Client: A proline sits beside a cysteine in a loop of my target, next to a helical face that a 77-residue minibinder is meant to cover. The target is a DUF3293 domain-containing protein from Nitrosomonas.

Target sequence: MTLSLISKNLIASYLSTYYQVGIGPDAISLRIDQHSKPLTKLLATLRQSCAAIMSAYNPCSRLASNEANLAAHELLRSYLNHHSYSTIESLNVDPSGKWPPEKSFFVSGLDLNTARSIGQKFNQNAIVWIENEAIPHLVLLR

Starting binder: SQEEFNKMLEGMSKEQLINLALKLLIGSQVESAFKNAKDPDKFSREEWVDNVKSTFSINLDELSEEDIIKIVKIAAQ

Co-folded model of the target and the binder:
């Protein structure tokens, strides 16, 4: 049996995080394990049945410099665009304030295995996975 | 200067740009991980570099030269 490297405190932080998808007045705010009617509408508008929220910030859940995080975010953008995945800018907000906001992407046009693989390539501990029920789920990668 | 740095990048091949981007990205992530590690003496700096490289498997050859230059400029700020 392999024990997870992800601490209980870190998992709790993921569960309490707000995932703000989009910019401006039409942005929607999501939480793990909570149904979202705006998310149902977003998926319908995109004509997609699933999506992921993923970030390149703070790999291994270790706080990195702003420059490193912005470069990794741009690398993730370039990677996703090259593979023709649809992206919407998003922001992961820790309500406790222990973590600065993390830039992320709402990504559609991929399956769960691909989403897990991309998150692992960017040294992330978790991604958010979304299906037609519009309930975001935490998926641990370690 | 920033202008001199930008001109240097314009003179580099894609392979040189990829190698520079990897060095900057890996170095930044290793520095951050090493500073924030609960037990920084558990691994040498070289071992941290190897660990980050082994888990950071993105093929930059697939990306455009323009995107790689953009990434290099951001990482070098």
């Amino acid at each position: 049996m392999t024990l997870s490297l992800i601490s209980k405190n870190l998992i709790a932080s993921y569960l309490s995080t707000y995932y703000q998808v989009g910019i401006g007045p039409d942005a929607i705010s999501l939480r793990i394990d909570q149904h979202s009617k705006p998310l149902t509408k977003l998926l319908a508008t995109l004509r997609q049945s699933c999506a992921a929220i993923m970030s390149a910030y703070n790999p291994c859940s270790r706080l990195a410099s702003n420059e490193a995080n912005l470069a990794a975010h741009e690398l993730l953008r370039s990677y996703l665009n090259h593979h023709s995945y649809s992206t919407i800018e998003s922001l992961n907000v820790d309500p406790s304030g222990k973590w600065p906001p993390e830039k992320s992407f709402f990504v559609s046009g991929l399956d769960l295995n691909t989403a897990r693989s991309i998150g692992q390539k960017f040294n992330q501990n978790a991604i958010v996975w979304i299906e037609n029920e519009a309930i975001p789920h935490l998926v641990l990668l370690r | 200067s920033q202008e001199e740095f930008n001109k240097m990048l314009e003179g580099m091949s894609k392979e040189q740009l990829i190698n520079l981007a990897l060095k900057l990205l890996i170095g930044s992530q290793v520095e951050s991980a090493f500073k924030n590690a609960k037990d920084p003496d558990k691994f040498s700096r070289e071992e941290w570099v190897d660990n980050v490289k082994s888990t950071f498997s993105i093929n930059l050859d697939e990306l455009s030269e323009e995107d790689i230059i953009k990434i290099v400029k951001i990482a070098a700020q």

Consultant: Every structure and binding outcome here is computed, with nothing measured. Each candidate carries mutations in the binder and is compared with the template, the best design so far.

Client: Binder Ile71, in helix 4, rests against target Glu74 and Leu75. How would you categorise Ile71Val?

Consultant: Affinity-neutral in the prediction, so the template stays. Valine keeps both partners and adds target Ala71. Elsewhere, a hydrogen bond to target Asn123 appears and one to Ser78 disappears. The smaller branched side chain seems sufficient.

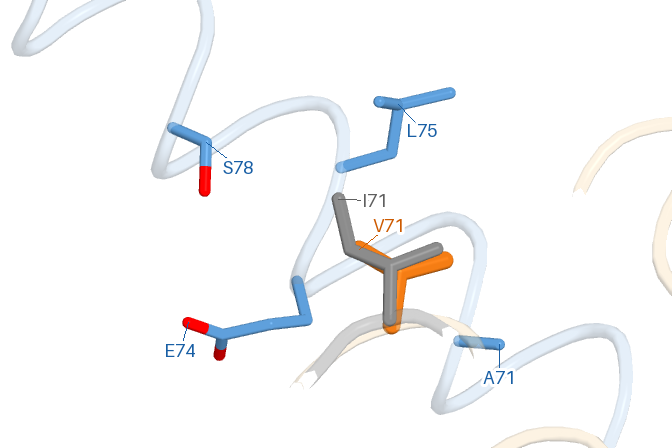
Ile71Val, with the old side chain gray, the new one orange, and target Ala71, Glu74, Leu75 and Ser78 blue. Dashes in these pictures mark polar contacts in a single prediction; some don't hold up in repeat predictions, and the text doesn't count them.

Client: Binder Leu63, in a loop, touches target Ser78 and His82, while Lys70 in helix 4 forms a salt bridge with target Glu74. Does Leu63Met/Lys70Pro disrupt association?

Consultant: Yes, predicted association is severely disrupted, and no reliable pose emerges. Proline removes the charge and probably distorts the helix, though neither mutation is tested alone.

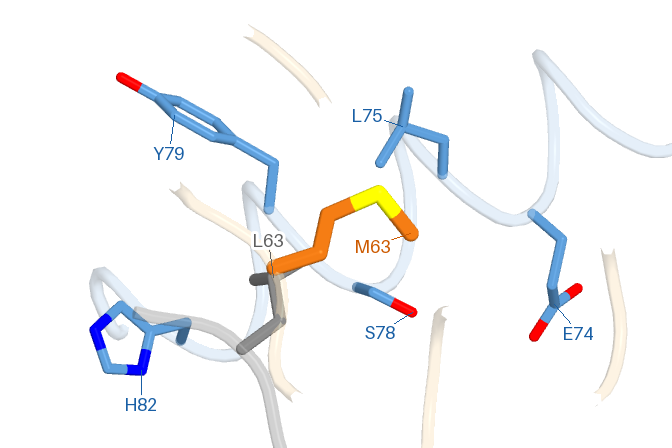
Leu63Met laid onto the template's pose, near target Ser78, Tyr79 and His82.

Client: Back to binder Ile71, against target Glu74 and Leu75. What follows from Ile71Leu?

Consultant: Decline, and a steep one, is predicted. The binder cannot be placed confidently. Since valine is tolerated, this position may need branching close to the backbone, which leucine lacks.

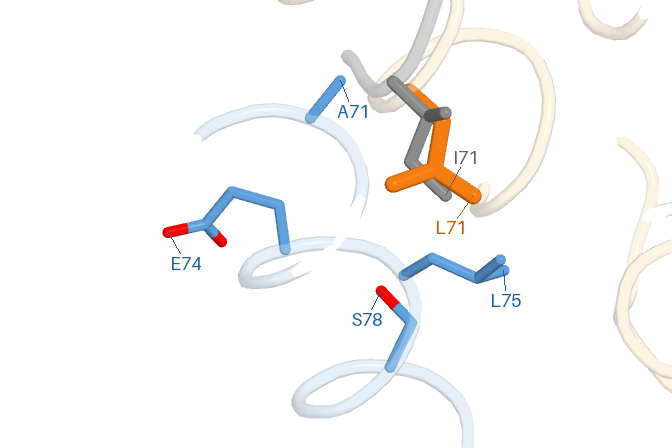
Ile71Leu beside target Ala71, Glu74 and Leu75.

Client: Binder Gln29, in helix 2, touches the target's loop proline, Pro59. Should Gln29Phe go into affinity maturation?

Consultant: Yes; it is predicted to boost binding, and it joins the template. The ring keeps Pro59 and also reaches target Ala64, Ala68 and Ala72. Those small side chains probably leave a nonpolar hollow that suits a flat aromatic ring.

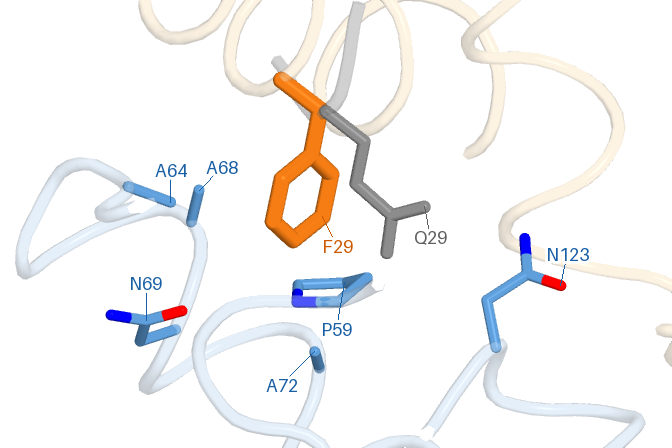
Gln29Phe among target Pro59, Ala64, Ala68 and Ala72.

Client: With binder Phe29 covering that proline and those alanines, what's Phe29Leu likely to do to binding?

Consultant: Likely diminish it greatly; the prediction gives no dependable pose. Leucine is hydrophobic too, so the ring's shape and reach seem to matter.

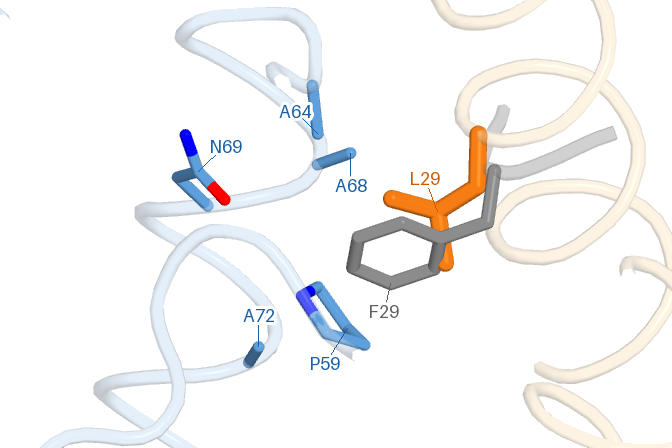
Phe29Leu facing target Pro59, Ala64, Ala68 and Ala72.

Client: Binder Leu25, in helix 2, lies against target Ala71. Is Leu25Met worth pursuing?

Consultant: Not for binding, which is predicted to be about unchanged, so leucine stays. Methionine adds target Ala72, while hydrogen bonds to the target's Ser78 and Leu63 backbone are lost elsewhere. A flexible nonpolar chain of similar size apparently serves equally well.

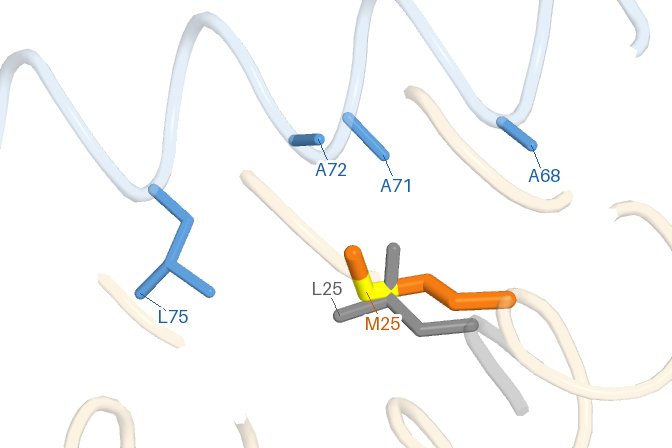
Leu25Met near target Ala68, Ala71 and Ala72.

Client: Binder Phe29 covers the proline and alanine patch, and Ile58 in helix 3 meets target Tyr79, Lys121 and Phe122. Which category fits Phe29Ile/Ile58Val?

Consultant: Affinity-reducing, as modelled. Binder Ile29 only grazes target Pro59, and Val58 has no lasting partner. Both side chains shrink, and the lost packing probably outweighs new hydrogen bonds to the target loop, though either mutation could be responsible.

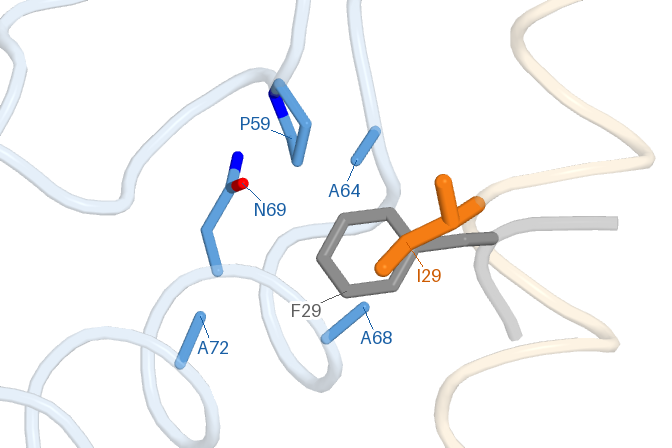
Phe29Ile beside target Pro59, Ala64, Ala68 and Ala72.

Client: Binder Asn51, in helix 3, makes no consistent contact with the target. Does Asn51Glu disrupt association?

Consultant: No, predicted association is promoted, and this becomes the template. Glutamate forms a salt bridge with target Arg62, so the likely benefit is a complementary charge at the interface's edge.

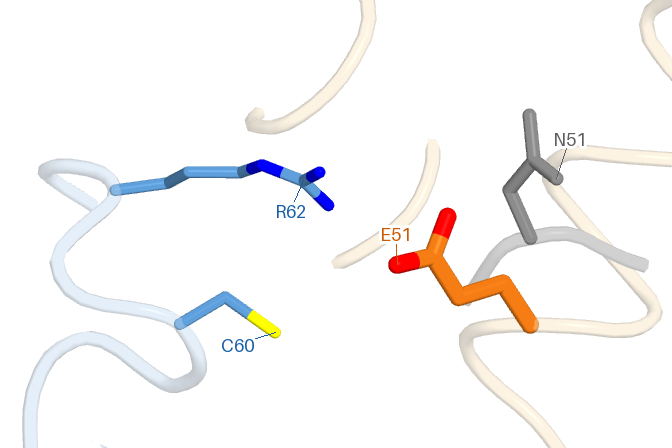
Asn51Glu with target Cys60 and Arg62.

Client: Also in helix 3, binder Val52 has no regular partner, while Thr55 touches target Pro59, Phe122 and Asn123, hydrogen-bonding to the last. A verdict on Val52Tyr/Thr55Ser?

Consultant: Improvement, by prediction, and both enter the template. Tyrosine lies against target Pro59 and Cys60, and serine retains only Asn123, including the hydrogen bond. Binder Glu51 loses its salt bridge. Better coverage of the loop may explain the gain, but neither mutation can claim it alone.

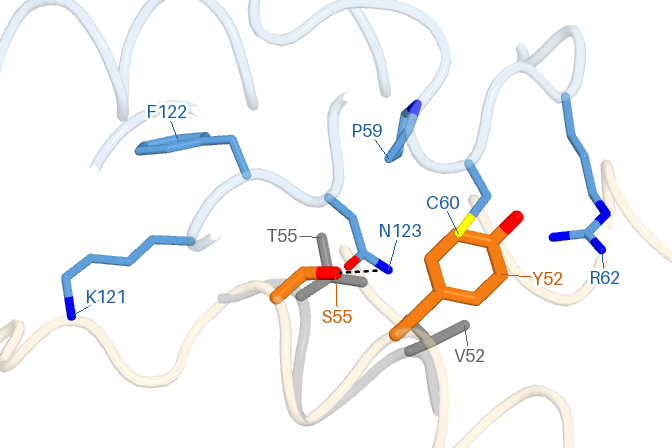
Val52Tyr/Thr55Ser near target Pro59, Cys60, Phe122 and Asn123.

Client: Binder Tyr52 now meets target Pro59 and Cys60, and Asp67 in helix 4 hydrogen-bonds to target Ser78. Should Tyr52Met/Asp67Ser go into maturation?

Consultant: No; it is expected to undermine binding. Methionine keeps only Pro59, and serine merely brushes Ser78. New contacts elsewhere, including a salt bridge from binder Asp41 to target Arg62, apparently fail to compensate.

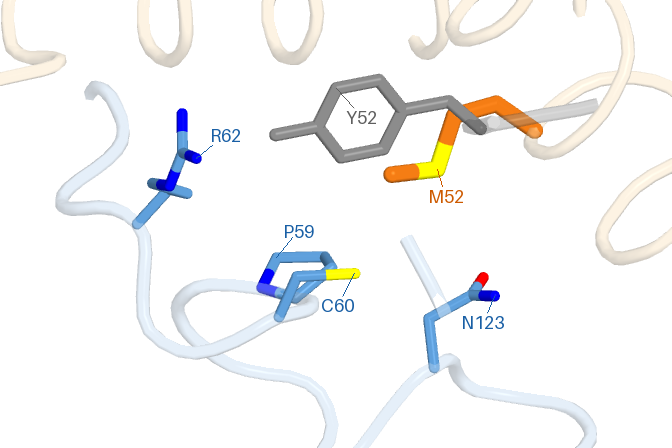
Tyr52Met beside target Pro59, Cys60 and Arg62.

Client: In this template, binder Leu25 touches target Ala71 and Ala72, and binder Leu63 touches target Ser78 and His82. What's Leu25Phe/Leu63Lys likely to do?

Consultant: Likely weaken binding sharply, with no trustworthy complex predicted. The ring may crowd the target helix, or lysine may be a poor substitute for leucine's packing; the two effects cannot be separated.

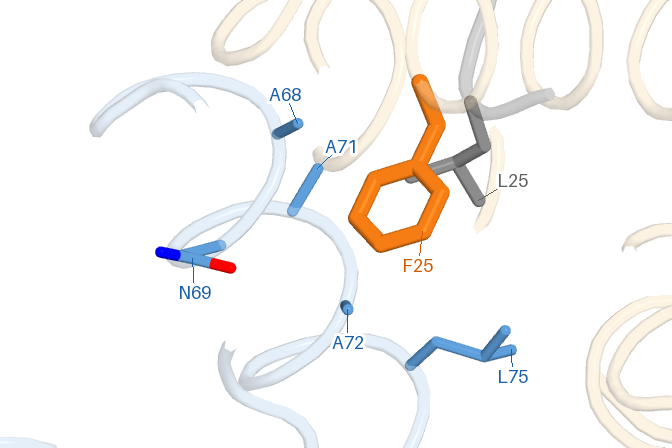
Leu25Phe laid onto the template's pose, near target Ala68, Ala71 and Ala72.

Client: Binder Ser32, in helix 2, touches target Ala64 and hydrogen-bonds to the Ser65 backbone. Binder Ser55 bonds to target Asn123. Is Ser32Trp/Ser55Gln worth pursuing?

Consultant: No, it is predicted to bind far worse. Tryptophan touches Ala64 and Ser65, and glutamine touches Asn123, but both hydrogen bonds are gone. Small hydroxyl side chains probably fit these loops better.

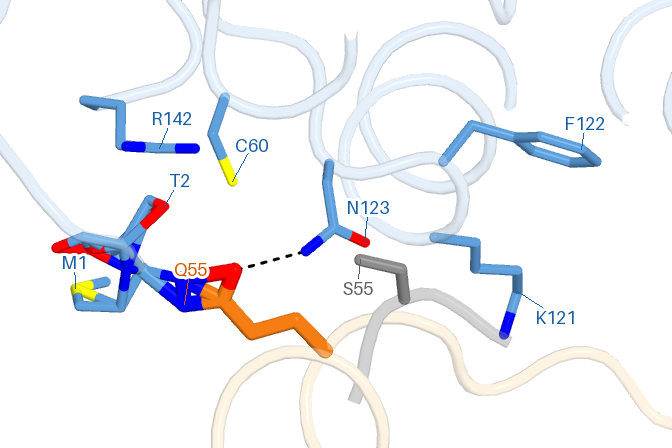
Ser55Gln near target Cys60, Lys121, Phe122 and Asn123.

Client: Binder Leu25 sits on target Ala71 and Ala72, while Ala33, in the same helix, skims target Arg62. How would you classify Leu25Glu/Ala33Gln?

Consultant: Strongly affinity-reducing in the prediction, which finds no convincing pose. Burying a charge against alanines is the plausible cost, although glutamine may contribute.

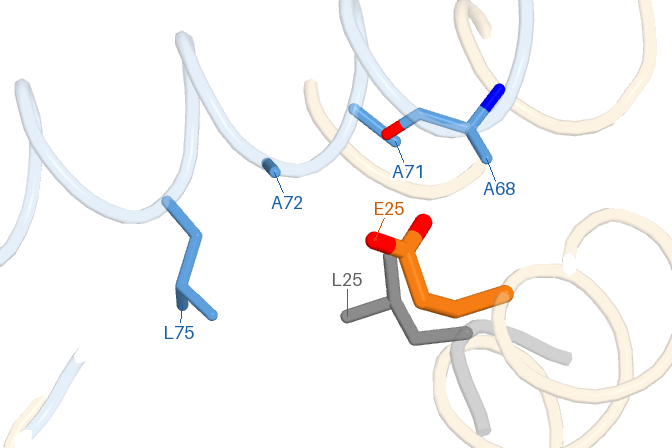
Leu25Glu facing target Ala68, Ala71, Ala72 and Leu75.

Client: Binder Phe29 occupies the proline and alanine patch, and Phe56 in helix 3 contacts target Leu75 and Phe122. Does Phe29Lys/Phe56Leu disrupt association?

Consultant: Yes, modelled association is badly disrupted, leaving the binder's placement uncertain. Both rings are removed and a charge faces a nonpolar patch; any of these changes could account for it.

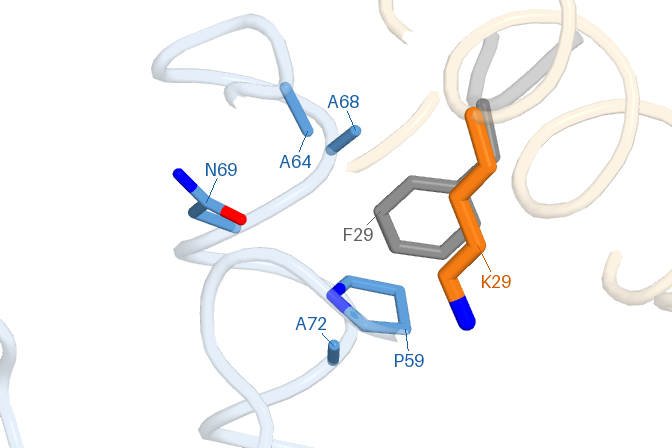
Phe29Lys among target Pro59, Ala64, Ala68 and Ala72.

Client: Phe29Gln restores the binder's original residue where the ring touches target Pro59, Ala64, Ala68 and Ala72. Its consequence?

Consultant: Decline, predicted to be large. Glutamine reaches only Pro59. Binder Tyr52 also loses that proline, and binder Ser55 its hydrogen bond to target Asn123, suggesting that the ring helps seat its neighbours.

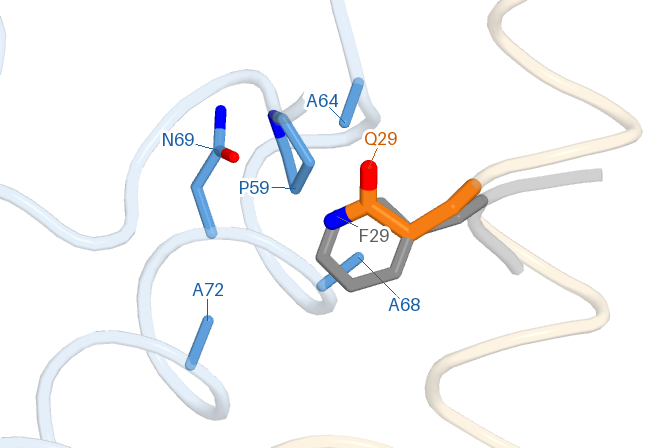
Phe29Gln with target Pro59, Ala64, Ala68 and Ala72.

Client: Binder Phe56 contacts target Leu75 and Phe122, while Asn59, also in helix 3, has no stable partner. Should Phe56Tyr/Asn59Leu go into maturation?

Consultant: Yes; computed binding improves, and both are carried forward. Tyrosine keeps Leu75, gives up Phe122 and hydrogen-bonds to target Asn123. Leucine nestles against target Leu75, Tyr79, Lys121 and Phe122. The polar bond, the nonpolar packing or both could supply the gain.

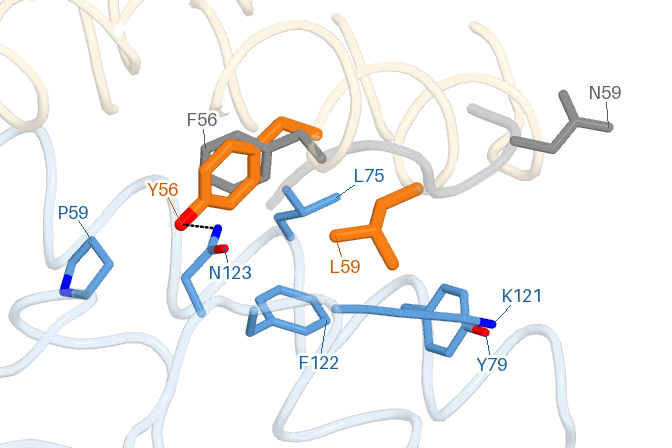
Phe56Tyr/Asn59Leu near target Leu75, Tyr79, Lys121, Phe122 and Asn123.

Client: Which design is best overall?

Consultant: The one carrying Gln29Phe/Asn51Glu/Val52Tyr/Thr55Ser/Phe56Tyr/Asn59Leu. It is predicted to bind far better than the start, with a confidently modelled interface.

Its sequence: SQEEFNKMLEGMSKEQLINLALKLLIGSFVESAFKNAKDPDKFSREEWVDEYKSSYSILLDELSEEDIIKIVKIAAQ

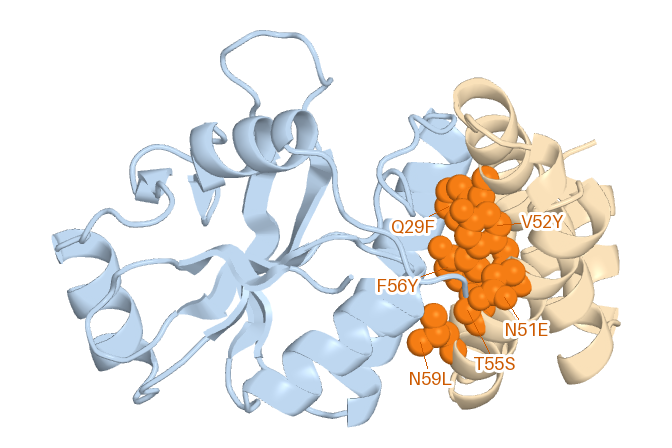
The whole final complex, with the target pale blue, the binder pale orange and the mutated side chains as orange spheres.

Client: So what does this target want from a binder?

Consultant: The predictions favor phenylalanine at binder position 29 most clearly, spanning target Pro59 and the nearby alanines. They also favor leucine or methionine at 25, and isoleucine or valine at 71, against the target helix. Tyrosines at 52 and 56 and leucine at 59 extend the coverage from target Cys60 to Leu75 and Phe122, though their support comes from paired mutations.

Around that core, the favored binder has serines at 32 and 55 hydrogen-bonding to the target loops, and keeps Leu63 and Asp67 by target Ser78 and Lys70 opposite target Glu74. Glutamate at 51 helps when introduced, although its salt bridge does not persist.

The predictions argue against leucine or glutamine at binder position 29 and leucine at 71. Less certainly, because the mutations come in pairs, they discourage charges facing the alanines, a ring at 25, bulky replacements for those serines and proline in helix 4.